Engineer: The target is a CENP-V/GFA domain-containing protein from Rhodobacterales: MTTGHKGHCLCRAVRYDTGGEPLWVTVCYCRFCQRATGSDRMIEPIFDRAHFAFDGQEPSVYTLPSEGSGKDIHVHFCATCGTKLALTFERWPDRIGIYVGTLEVPTAIAATPENSKHIFVSEARPGTILPPGVRTYTRHAAENDGTPLDPVIHDAPTVV

The starting design is a 94-residue minibinder: NQAMLDNLNAIEAQLNGEPDPEVIQGMFDFLEREAKAKLSPDQQEQFLKILHYLRDFNAKLKAQGDTPEDREYKEQLINAMKGDVRSAKAVLAQ

Modelled complex:
């Protein structure tokens, strides 16, 4: 299979196919993403939801409101092994983000300067290094009405 | 199948410059016909699936206006389409 990207949970009961290539890659340092991943950030390739499909066991869903917008976020996870696989959003119903670590081929999708945004860097753990050349944002990359905000792009690795 | 590859290269050239979704749309029927006529069943299944995604992304690209949000989304669509073109070329190389 050479189209899209495949992934699965730890026990392989829940699987997915992204269908196509990602629209962009979000790298989020917010407290929700730290808690959701158990890590310092979430690397979240975002896909067109209409192209994406789960197969095998249907994931379970945990729903919570975004602290920013109040709109619901849906965490899709395997009820058998606990692996979180994807996020869907009331705010962006046509999009789905994956937990990058669930990809079958982990090197197939990279966060590049051209395809990525680094958001909520103000919430990053102390000592986090932001790469040079990438678009970084203190909080959201856009205002509530969707208007894009201007990024900060550093010339050198920057410690937060 | 050099003719299909030439067509994919023309789509890629559009995407690397100032893409015209109508020009790109005009290239899909040729690719679909050639895939059905010349590719093995396995290659055909893969190629037509990629072509479906390209058509959908191109339709979305065509539908965008000129707001800053629209221009940013156009960039994202173009990047995804470039990935799909690379995948389509890889199918032809099998």
């Amino acid at each position: 299979m050479t189209t899209g990207h495949k992934g699965h949970c730890l026990c392989r009961a829940v699987r997915y196919d992204t269908g196509g290539e990602p629209l962009w890659v979000t790298v989020c340092y917010c407290r929700f993403c730290q808690r959701a991943t158990g890590s310092d950030r979430m690397i979240e390739p975002i896909f067109d939801r209409a192209h994406f499909a789960f197969d095998g066991q249907e994931p379970s869903v945990y729903t919570l409101p975004s602290e920013g917008s109040g709109k619901d976020i849906h965490v899709h996870f395997c009820a058998t092994c606990g692996t979180k696989l994807a996020l869907t959003f009331e705010r962006w119903p046509d999009r789905i983000g994956i937990y990058v670590g669930t990809l079958e081929v982990p090197t197939a999708i990279a966060a590049t300067p051209e395809n990525s945004k680094h958001i909520f860097v103000s919430e990053a753990r102390p000592g986090t290094i932001l790469p040079p050349g990438v678009r970084t944002y203190t909080r959201h990359a856009a205002e509530n009405d969707g208007t894009p905000l201007d990024p900060v792009i550093h010339d050198a690795p920057t410690v937060v | 199948n050099q003719a299909m590859l030439d067509n994919l290269n023309a789509i890629e050239a559009q995407l690397n410059g100032e893409p015209d979704p109508e020009v790109i749309q005009g290239m899909f029927d040729f690719l679909e016909r050639e895939a059905k006529a010349k590719l093995s069943p396995d290659q055909q299944e893969q190629f037509l699936k990629i072509l479906h995604y390209l058509r959908d992304f191109n339709a979305k690209l065509k539908a965008q206006g000129d707001t800053p949000e629209d221009r940013e989304y156009k960039e994202q669509l173009i990047n995804a389409m470039k990935g799909d073109v690379r995948s389509a070329k890889a199918v032809l190389a099998q």

Where do they meet?

Analyst: The binder's third helix lies against the target's N-terminal loop, Gly19, Gly20, Asp48 and His51. Its fourth helix faces the target's Glu21, strand residues Leu23, Trp24 and Lys117, and the loop holding Gly146 and Pro148. All structures and binding effects here are computed and would need confirming by experiment.

Engineer: What comes of changing the binder's phenylalanine 28 to leucine and serine 87 to asparagine?

Analyst: The pair is predicted to improve binding and becomes the parent, the design that subsequent replacements build on. In helix 4, Ser87 only grazes the target's Thr2 and Glu21, whereas the longer Asn87 hydrogen-bonds to Glu21. The binder's Tyr53 also gains a bond to the target's Gly19 backbone, though Lys49 loses its salt bridge to target Asp17. Position 28, in helix 2, makes no lasting contact, but its contribution cannot be separated out.

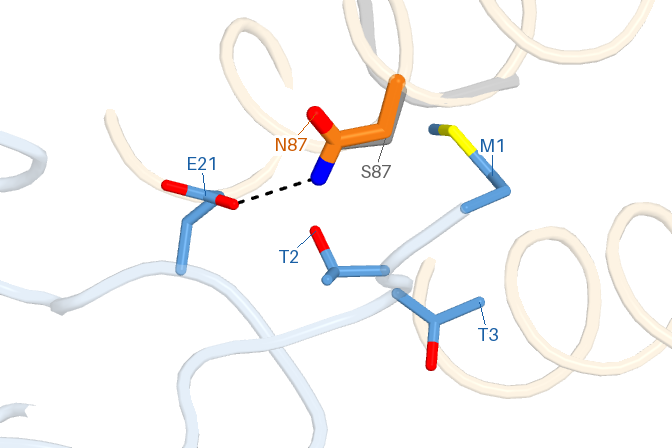
Serine 87 to asparagine, with the old side chain gray, the new one orange, and target Met1, Thr2, Thr3 and Glu21 blue. These views use one predicted model apiece and draw its polar contacts as dashes; the text goes by what most predictions agree on, which may be fewer bonds.

Engineer: And glutamine 46 to arginine with asparagine 87 to leucine?

Analyst: This is expected to be a weaker binder, so the parent stays. Either residue at 46 rests against the target's Met1. Leu87 still touches target Glu21 but cannot hydrogen-bond to it, and the binder's Tyr53 loses its backbone bond. Those polar losses may explain the decline.

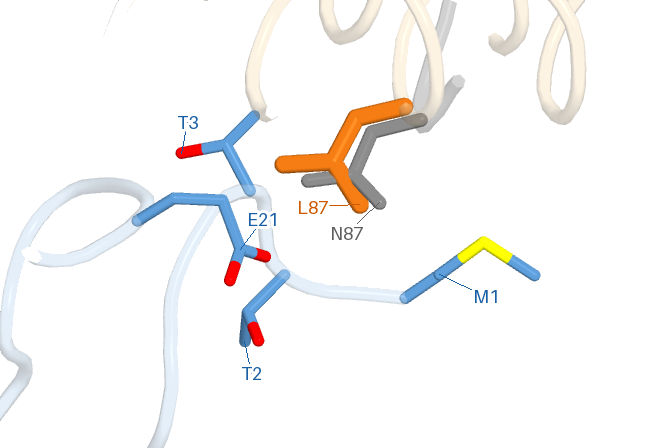
Asparagine 87 to leucine, beside target Met1, Thr2, Thr3 and Glu21.

Engineer: What about alanine 90 to leucine?

Analyst: Predicted binding is essentially unchanged, and the replacement is not kept. Both side chains, near the end of helix 4, lean on the target's Met1, and the extra bulk finds no new partner.

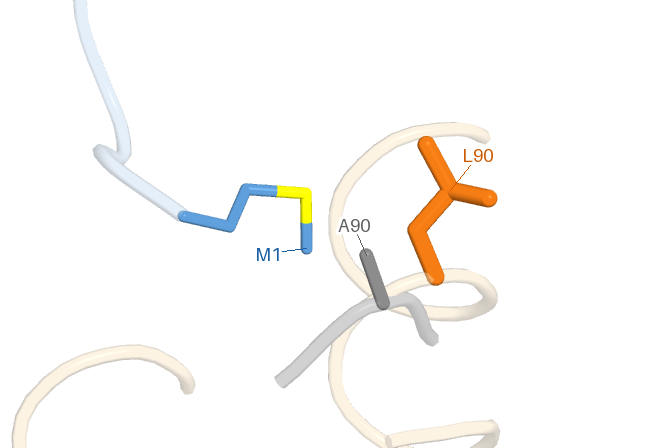
Alanine 90 to leucine, beside target Met1.

Engineer: How do glutamine 46 to alanine and alanine 80 to leucine fare?

Analyst: They are predicted to impair binding and are dropped. Ala46 no longer reaches the target's Met1. Leu80 keeps alanine's contact with target Leu23, but the binder shifts, gaining contacts with the target's Ala50 and Asp94 while losing packing on Thr3 and the bond to Gly19. Leucine may be too large here, though neither replacement is tested alone.

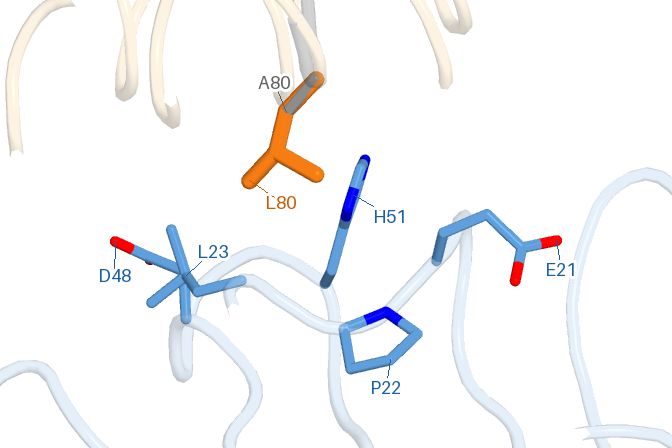
Alanine 80 to leucine near target Glu21, Pro22 and Leu23, with the old binder laid onto the new pose.

Engineer: This round takes tyrosine 53 to arginine and leucine 77 to proline.

Analyst: A much weaker binder is expected, and the parent stands. No reliable placement emerges, so the new contacts are unknown. The parent's Tyr53 lies over the target's Gly19, Gly20 and His51, a surface that plausibly suits a flat ring. Leu77 hardly meets the target, but proline could distort helix 4.

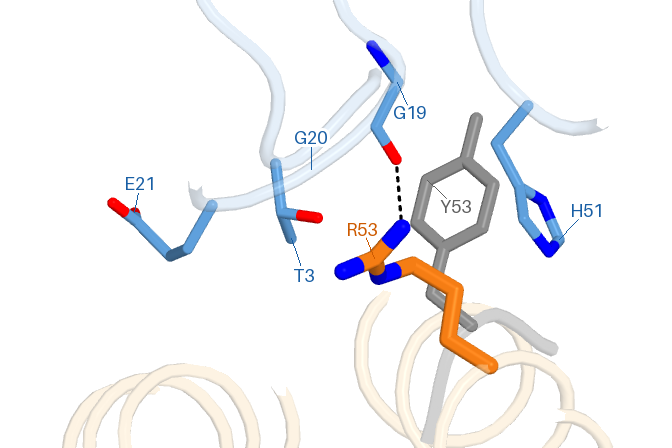
Tyrosine 53 to arginine, near target Gly19, Gly20 and His51.

Engineer: What happens with aspartate 56 to methionine and lysine 60 to alanine?

Analyst: Together they are predicted to impair binding severely and are discarded. In the parent's helix 3, Asp56 hydrogen-bonds to target His51, and Lys60 forms a salt bridge with target Asp48. Removing Asp56 should ease its repulsion with Asp48, but losing both polar links probably costs more. The variant's position is too uncertain to check this.

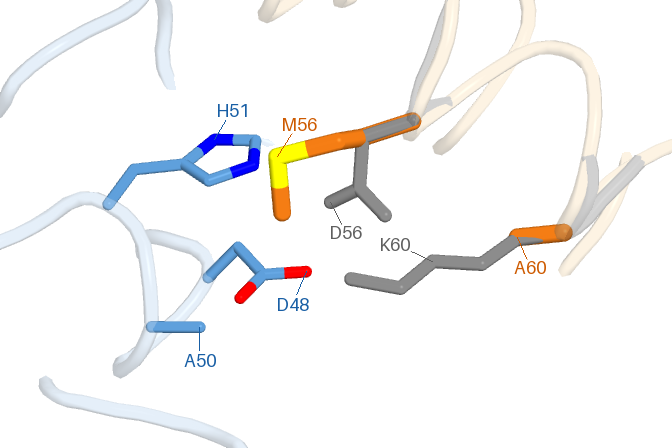
Aspartate 56 to methionine and lysine 60 to alanine, laid onto the parent's pose by target Asp48, Ala50 and His51.

Engineer: And isoleucine 50 to threonine, aspartate 56 to tyrosine and proline 68 to isoleucine?

Analyst: That combination is expected to be a weaker binder and is set aside. Tyr56 hydrogen-bonds to target Asp48 instead of His51, and Ile68 meets target Pro148 as proline does. The smaller Thr50 loses the target's Thr3, while the binder's Tyr53 loses its backbone bond. A looser hold at that end of helix 3 may outweigh the gains.

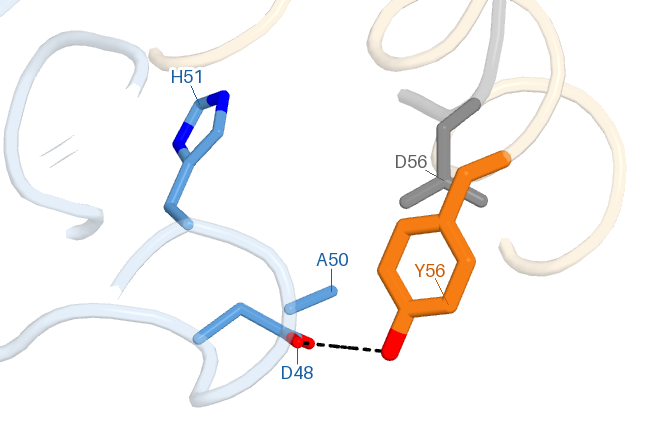
Aspartate 56 to tyrosine, with target Asp48, Ala50 and His51.

Engineer: What follows from tyrosine 53 to threonine with asparagine 87 to tyrosine?

Analyst: The prediction is impaired binding, so neither is kept. Tyr87 extends to hydrogen-bond with the target's His5 as well as Glu21, but Thr53 only skims target Gly19 and His51. The added reach apparently fails to make up for the missing ring at 53 and a lost salt bridge from binder Glu75 to target Arg135.

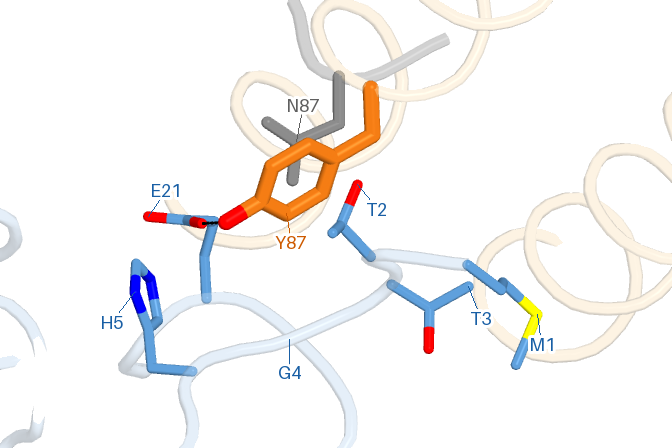
Asparagine 87 to tyrosine, near target Thr3, His5 and Glu21.

Engineer: Take glutamate 69 to threonine, glutamine 76 to valine and asparagine 87 to threonine.

Analyst: These are predicted to impair binding greatly, and the parent remains. The original residues, all in helix 4, meet the target's Gly146, its Leu23 and Trp24, and its Glu21, respectively. Shorter, beta-branched replacements could lose reach and destabilize the helix, but with no dependable complex, none can be singled out.

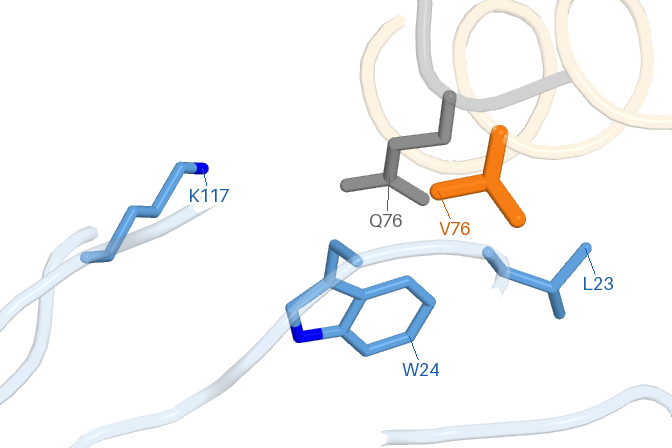
Glutamine 76 to valine, with target Leu23, Trp24 and Lys117.

Engineer: How about glutamate 72 to tryptophan and alanine 90 to methionine?

Analyst: The variant is expected to be a far weaker binder and is dropped. It has no convincing position on the target. Since position 90 tolerates leucine, suspicion falls on Trp72, which puts a bulky neutral ring where glutamate pairs with the target's Lys117.

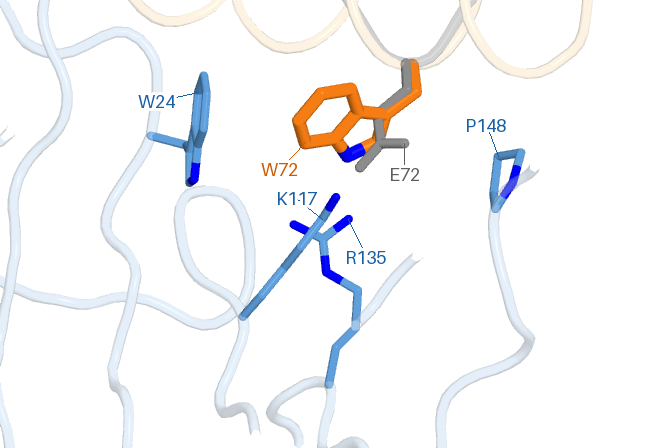
Glutamate 72 to tryptophan, laid onto the parent's pose by target Trp24, Lys117, Arg135 and Pro148.

Engineer: This round has alanine 3 to glutamate, aspartate 56 to serine and asparagine 79 to tyrosine.

Analyst: It is predicted to impair binding, leaving the parent in place. Position 3, in helix 1, has no stable target contact. Ser56 keeps the hydrogen bond to target His51 but loses the packing. Tyr79 turns a glancing contact into packing on the target's Glu114 and Asn115, with a bond to the latter. These contacts do not clearly explain the decline.

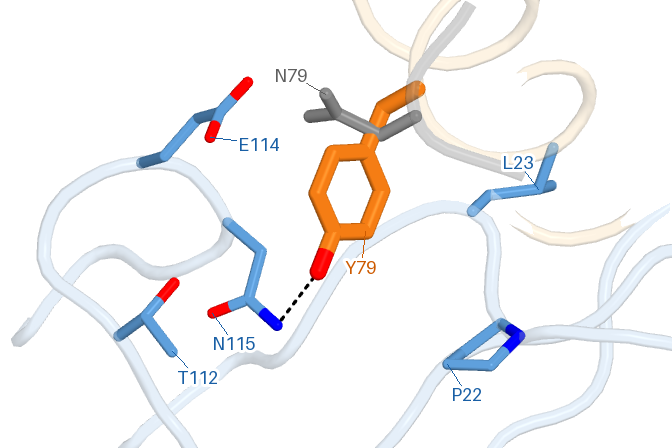
Asparagine 79 to tyrosine, near target Leu23, Glu114 and Asn115.

Engineer: What of phenylalanine 57 to leucine and glutamate 69 to aspartate?

Analyst: Binding is expected to stay about level, and the parent is retained. Leu57 covers the target's Asp48 and His51 as phenylalanine does, suggesting that another hydrophobic side chain can serve. Asp69 trades contact with target Gly146 for a salt bridge to Arg91, without evident net benefit.

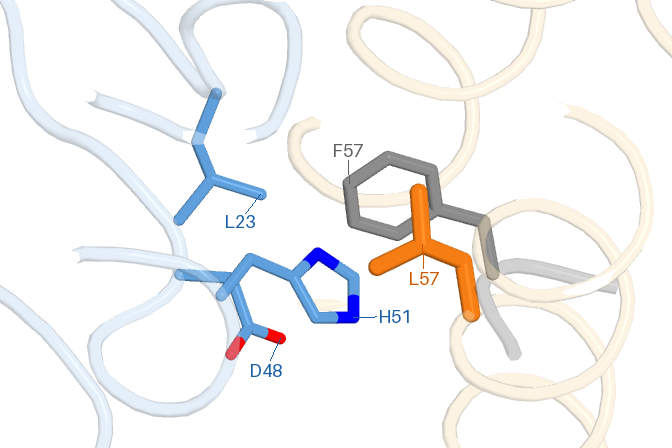
Phenylalanine 57 to leucine, with target Leu23, Asp48 and His51.

Engineer: And tyrosine 53 to histidine, glutamate 69 to histidine and valine 91 to methionine?

Analyst: They are predicted to impair binding sharply and are not adopted. The parent's contacts with the target's Gly19 region, Gly146 and Met1 are all at stake, and the variant cannot be placed reliably. Histidine's smaller ring may not reproduce tyrosine's combination of packing and hydrogen bonding.

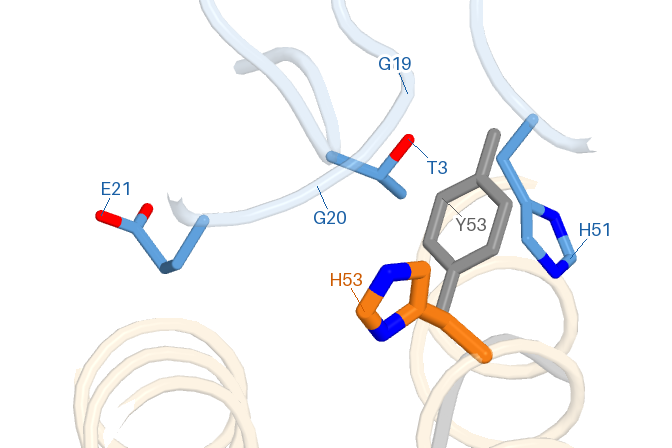
Tyrosine 53 to histidine, near target Gly19, Gly20 and His51.

Engineer: What does aspartate 84 to glutamate do?

Analyst: This is expected to be a stronger binder, and it becomes the parent. Asp84, in helix 4, sits near the like charge of target Glu21. Glu84 does too, but it also packs against that residue and hydrogen-bonds to its backbone. With the charge unchanged, the benefit likely comes from the reach of one extra methylene.

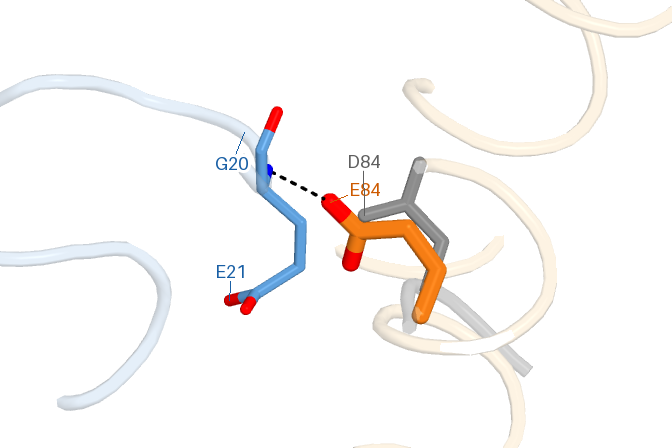
Aspartate 84 to glutamate, beside target Gly20 and Glu21.

Engineer: How do phenylalanine 47 to methionine, isoleucine 50 to arginine and glutamate 69 to threonine fare?

Analyst: They are predicted to improve binding greatly, and all enter the parent. Where Ile50 simply rests on target Thr3, Arg50 hydrogen-bonds to the backbones of Thr3 and Gly19; its long side chain carries donors well suited to exposed loop carbonyls. Thr69 bonds to the backbone of target Gly146, which Glu69 only brushes in the preceding parent. Position 47 has no persistent contact either way. The new backbone bonds are a plausible cause, though the credit cannot be divided. Thr69 also appears in the discarded variant with Val76 and Thr87, so its company evidently matters.

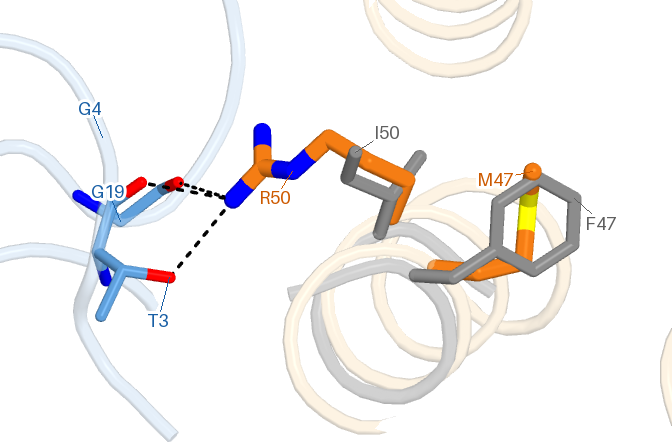
Isoleucine 50 to arginine and phenylalanine 47 to methionine, with target Thr3, Gly4 and Gly19.

Engineer: What about arginine 50 to asparagine, tyrosine 53 to histidine and lysine 60 to histidine?

Analyst: A far weaker binder is expected, so the parent holds. No trustworthy complex emerges. Asn50 is probably too short to span arginine's backbone partners, and a mostly neutral His60 would pair poorly with target Asp48. Also gone is Tyr53, which in this parent bonds to the target's Met1 backbone.

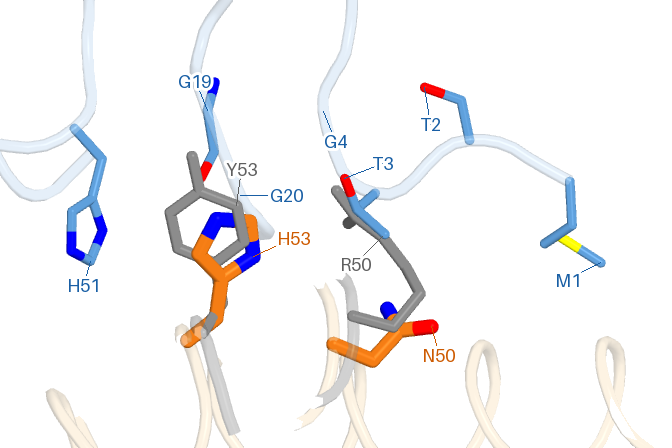
Tyrosine 53 to histidine and arginine 50 to asparagine, near target Met1, Thr3, Gly19 and His51.

Engineer: And histidine 52 to arginine, tyrosine 53 to lysine and tyrosine 73 to arginine?

Analyst: The set is predicted to impair binding heavily and is rejected. In the parent, His52 and Tyr53 lie against the target's Met1, and Tyr73 against its Arg95. Flexible cations could forfeit that ring packing, and Arg73 might repel Arg95, though the variant's arrangement is unresolved.

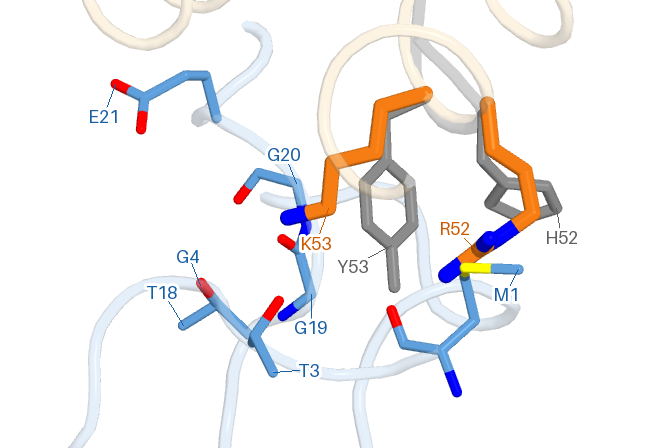
Tyrosine 53 to lysine and histidine 52 to arginine, laid onto the parent's pose by target Met1, Gly19 and Gly20.

Engineer: What comes of phenylalanine 57 to glutamine, glutamate 75 to leucine and alanine 80 to valine?

Analyst: This is expected to be a much weaker binder and is not kept. The parent's Phe57 and Ala80 both touch target Leu23, where glutamine would be less hydrophobic and valine might crowd. Leu75 cannot retain the salt bridge to target Arg135. Without a credible placement, any of these could be responsible.

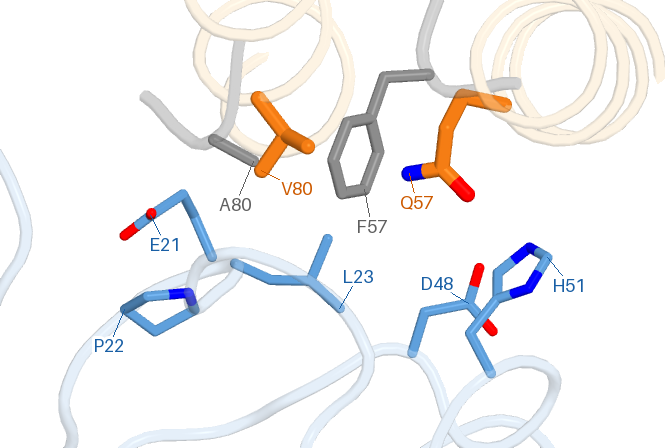
Alanine 80 to valine and phenylalanine 57 to glutamine, near target Leu23, Asp48 and His51.

Engineer: Which design comes out best overall?

Analyst: The one carrying Leu28, Met47, Arg50, Thr69, Glu84 and Asn87. It has a confidently modelled interface and is expected to be a far stronger binder than the start: NQAMLDNLNAIEAQLNGEPDPEVIQGMLDFLEREAKAKLSPDQQEQMLKRLHYLRDFNAKLKAQGDTPTDREYKEQLINAMKGEVRNAKAVLAQ

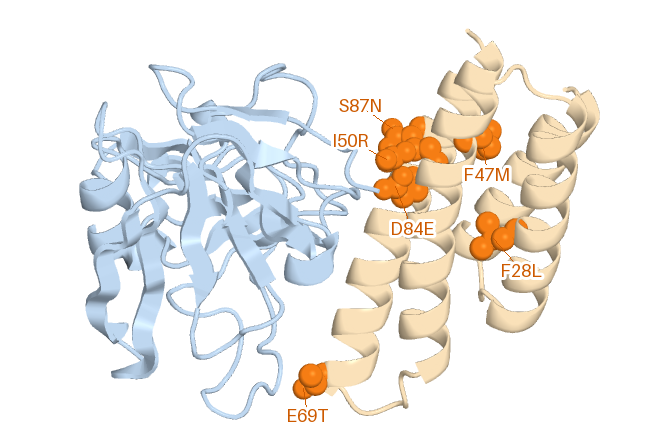
The final complex, with the target pale blue, the binder pale orange and side chains that differ from the start as orange spheres.

Engineer: So what does this target want from a binder?

Analyst: The predictions favor side chains that hydrogen-bond to its loops: arginine at 50 for the target's Thr3 and Gly19 backbones, threonine at 69 for its Gly146, and glutamate at 84 with asparagine at 87 for its Glu21. For packing, they favor tyrosine at 53 over the target's Met1, Gly19, Gly20 and His51, with a hydrophobic residue at 57, glutamine at 76 and a small residue at 80 around its Leu23. They also favor keeping the binder's Lys60, Glu72 and Glu75 opposite the target's Asp48, Lys117 and Arg135, and binder Asp56 beside target His51.

They argue against replacing Tyr53, removing those salt bridges or putting proline in helix 4, and added bulk alone shows no predicted benefit. Most of these preferences are inferred from combined replacements; only the gain from Glu84 is isolated.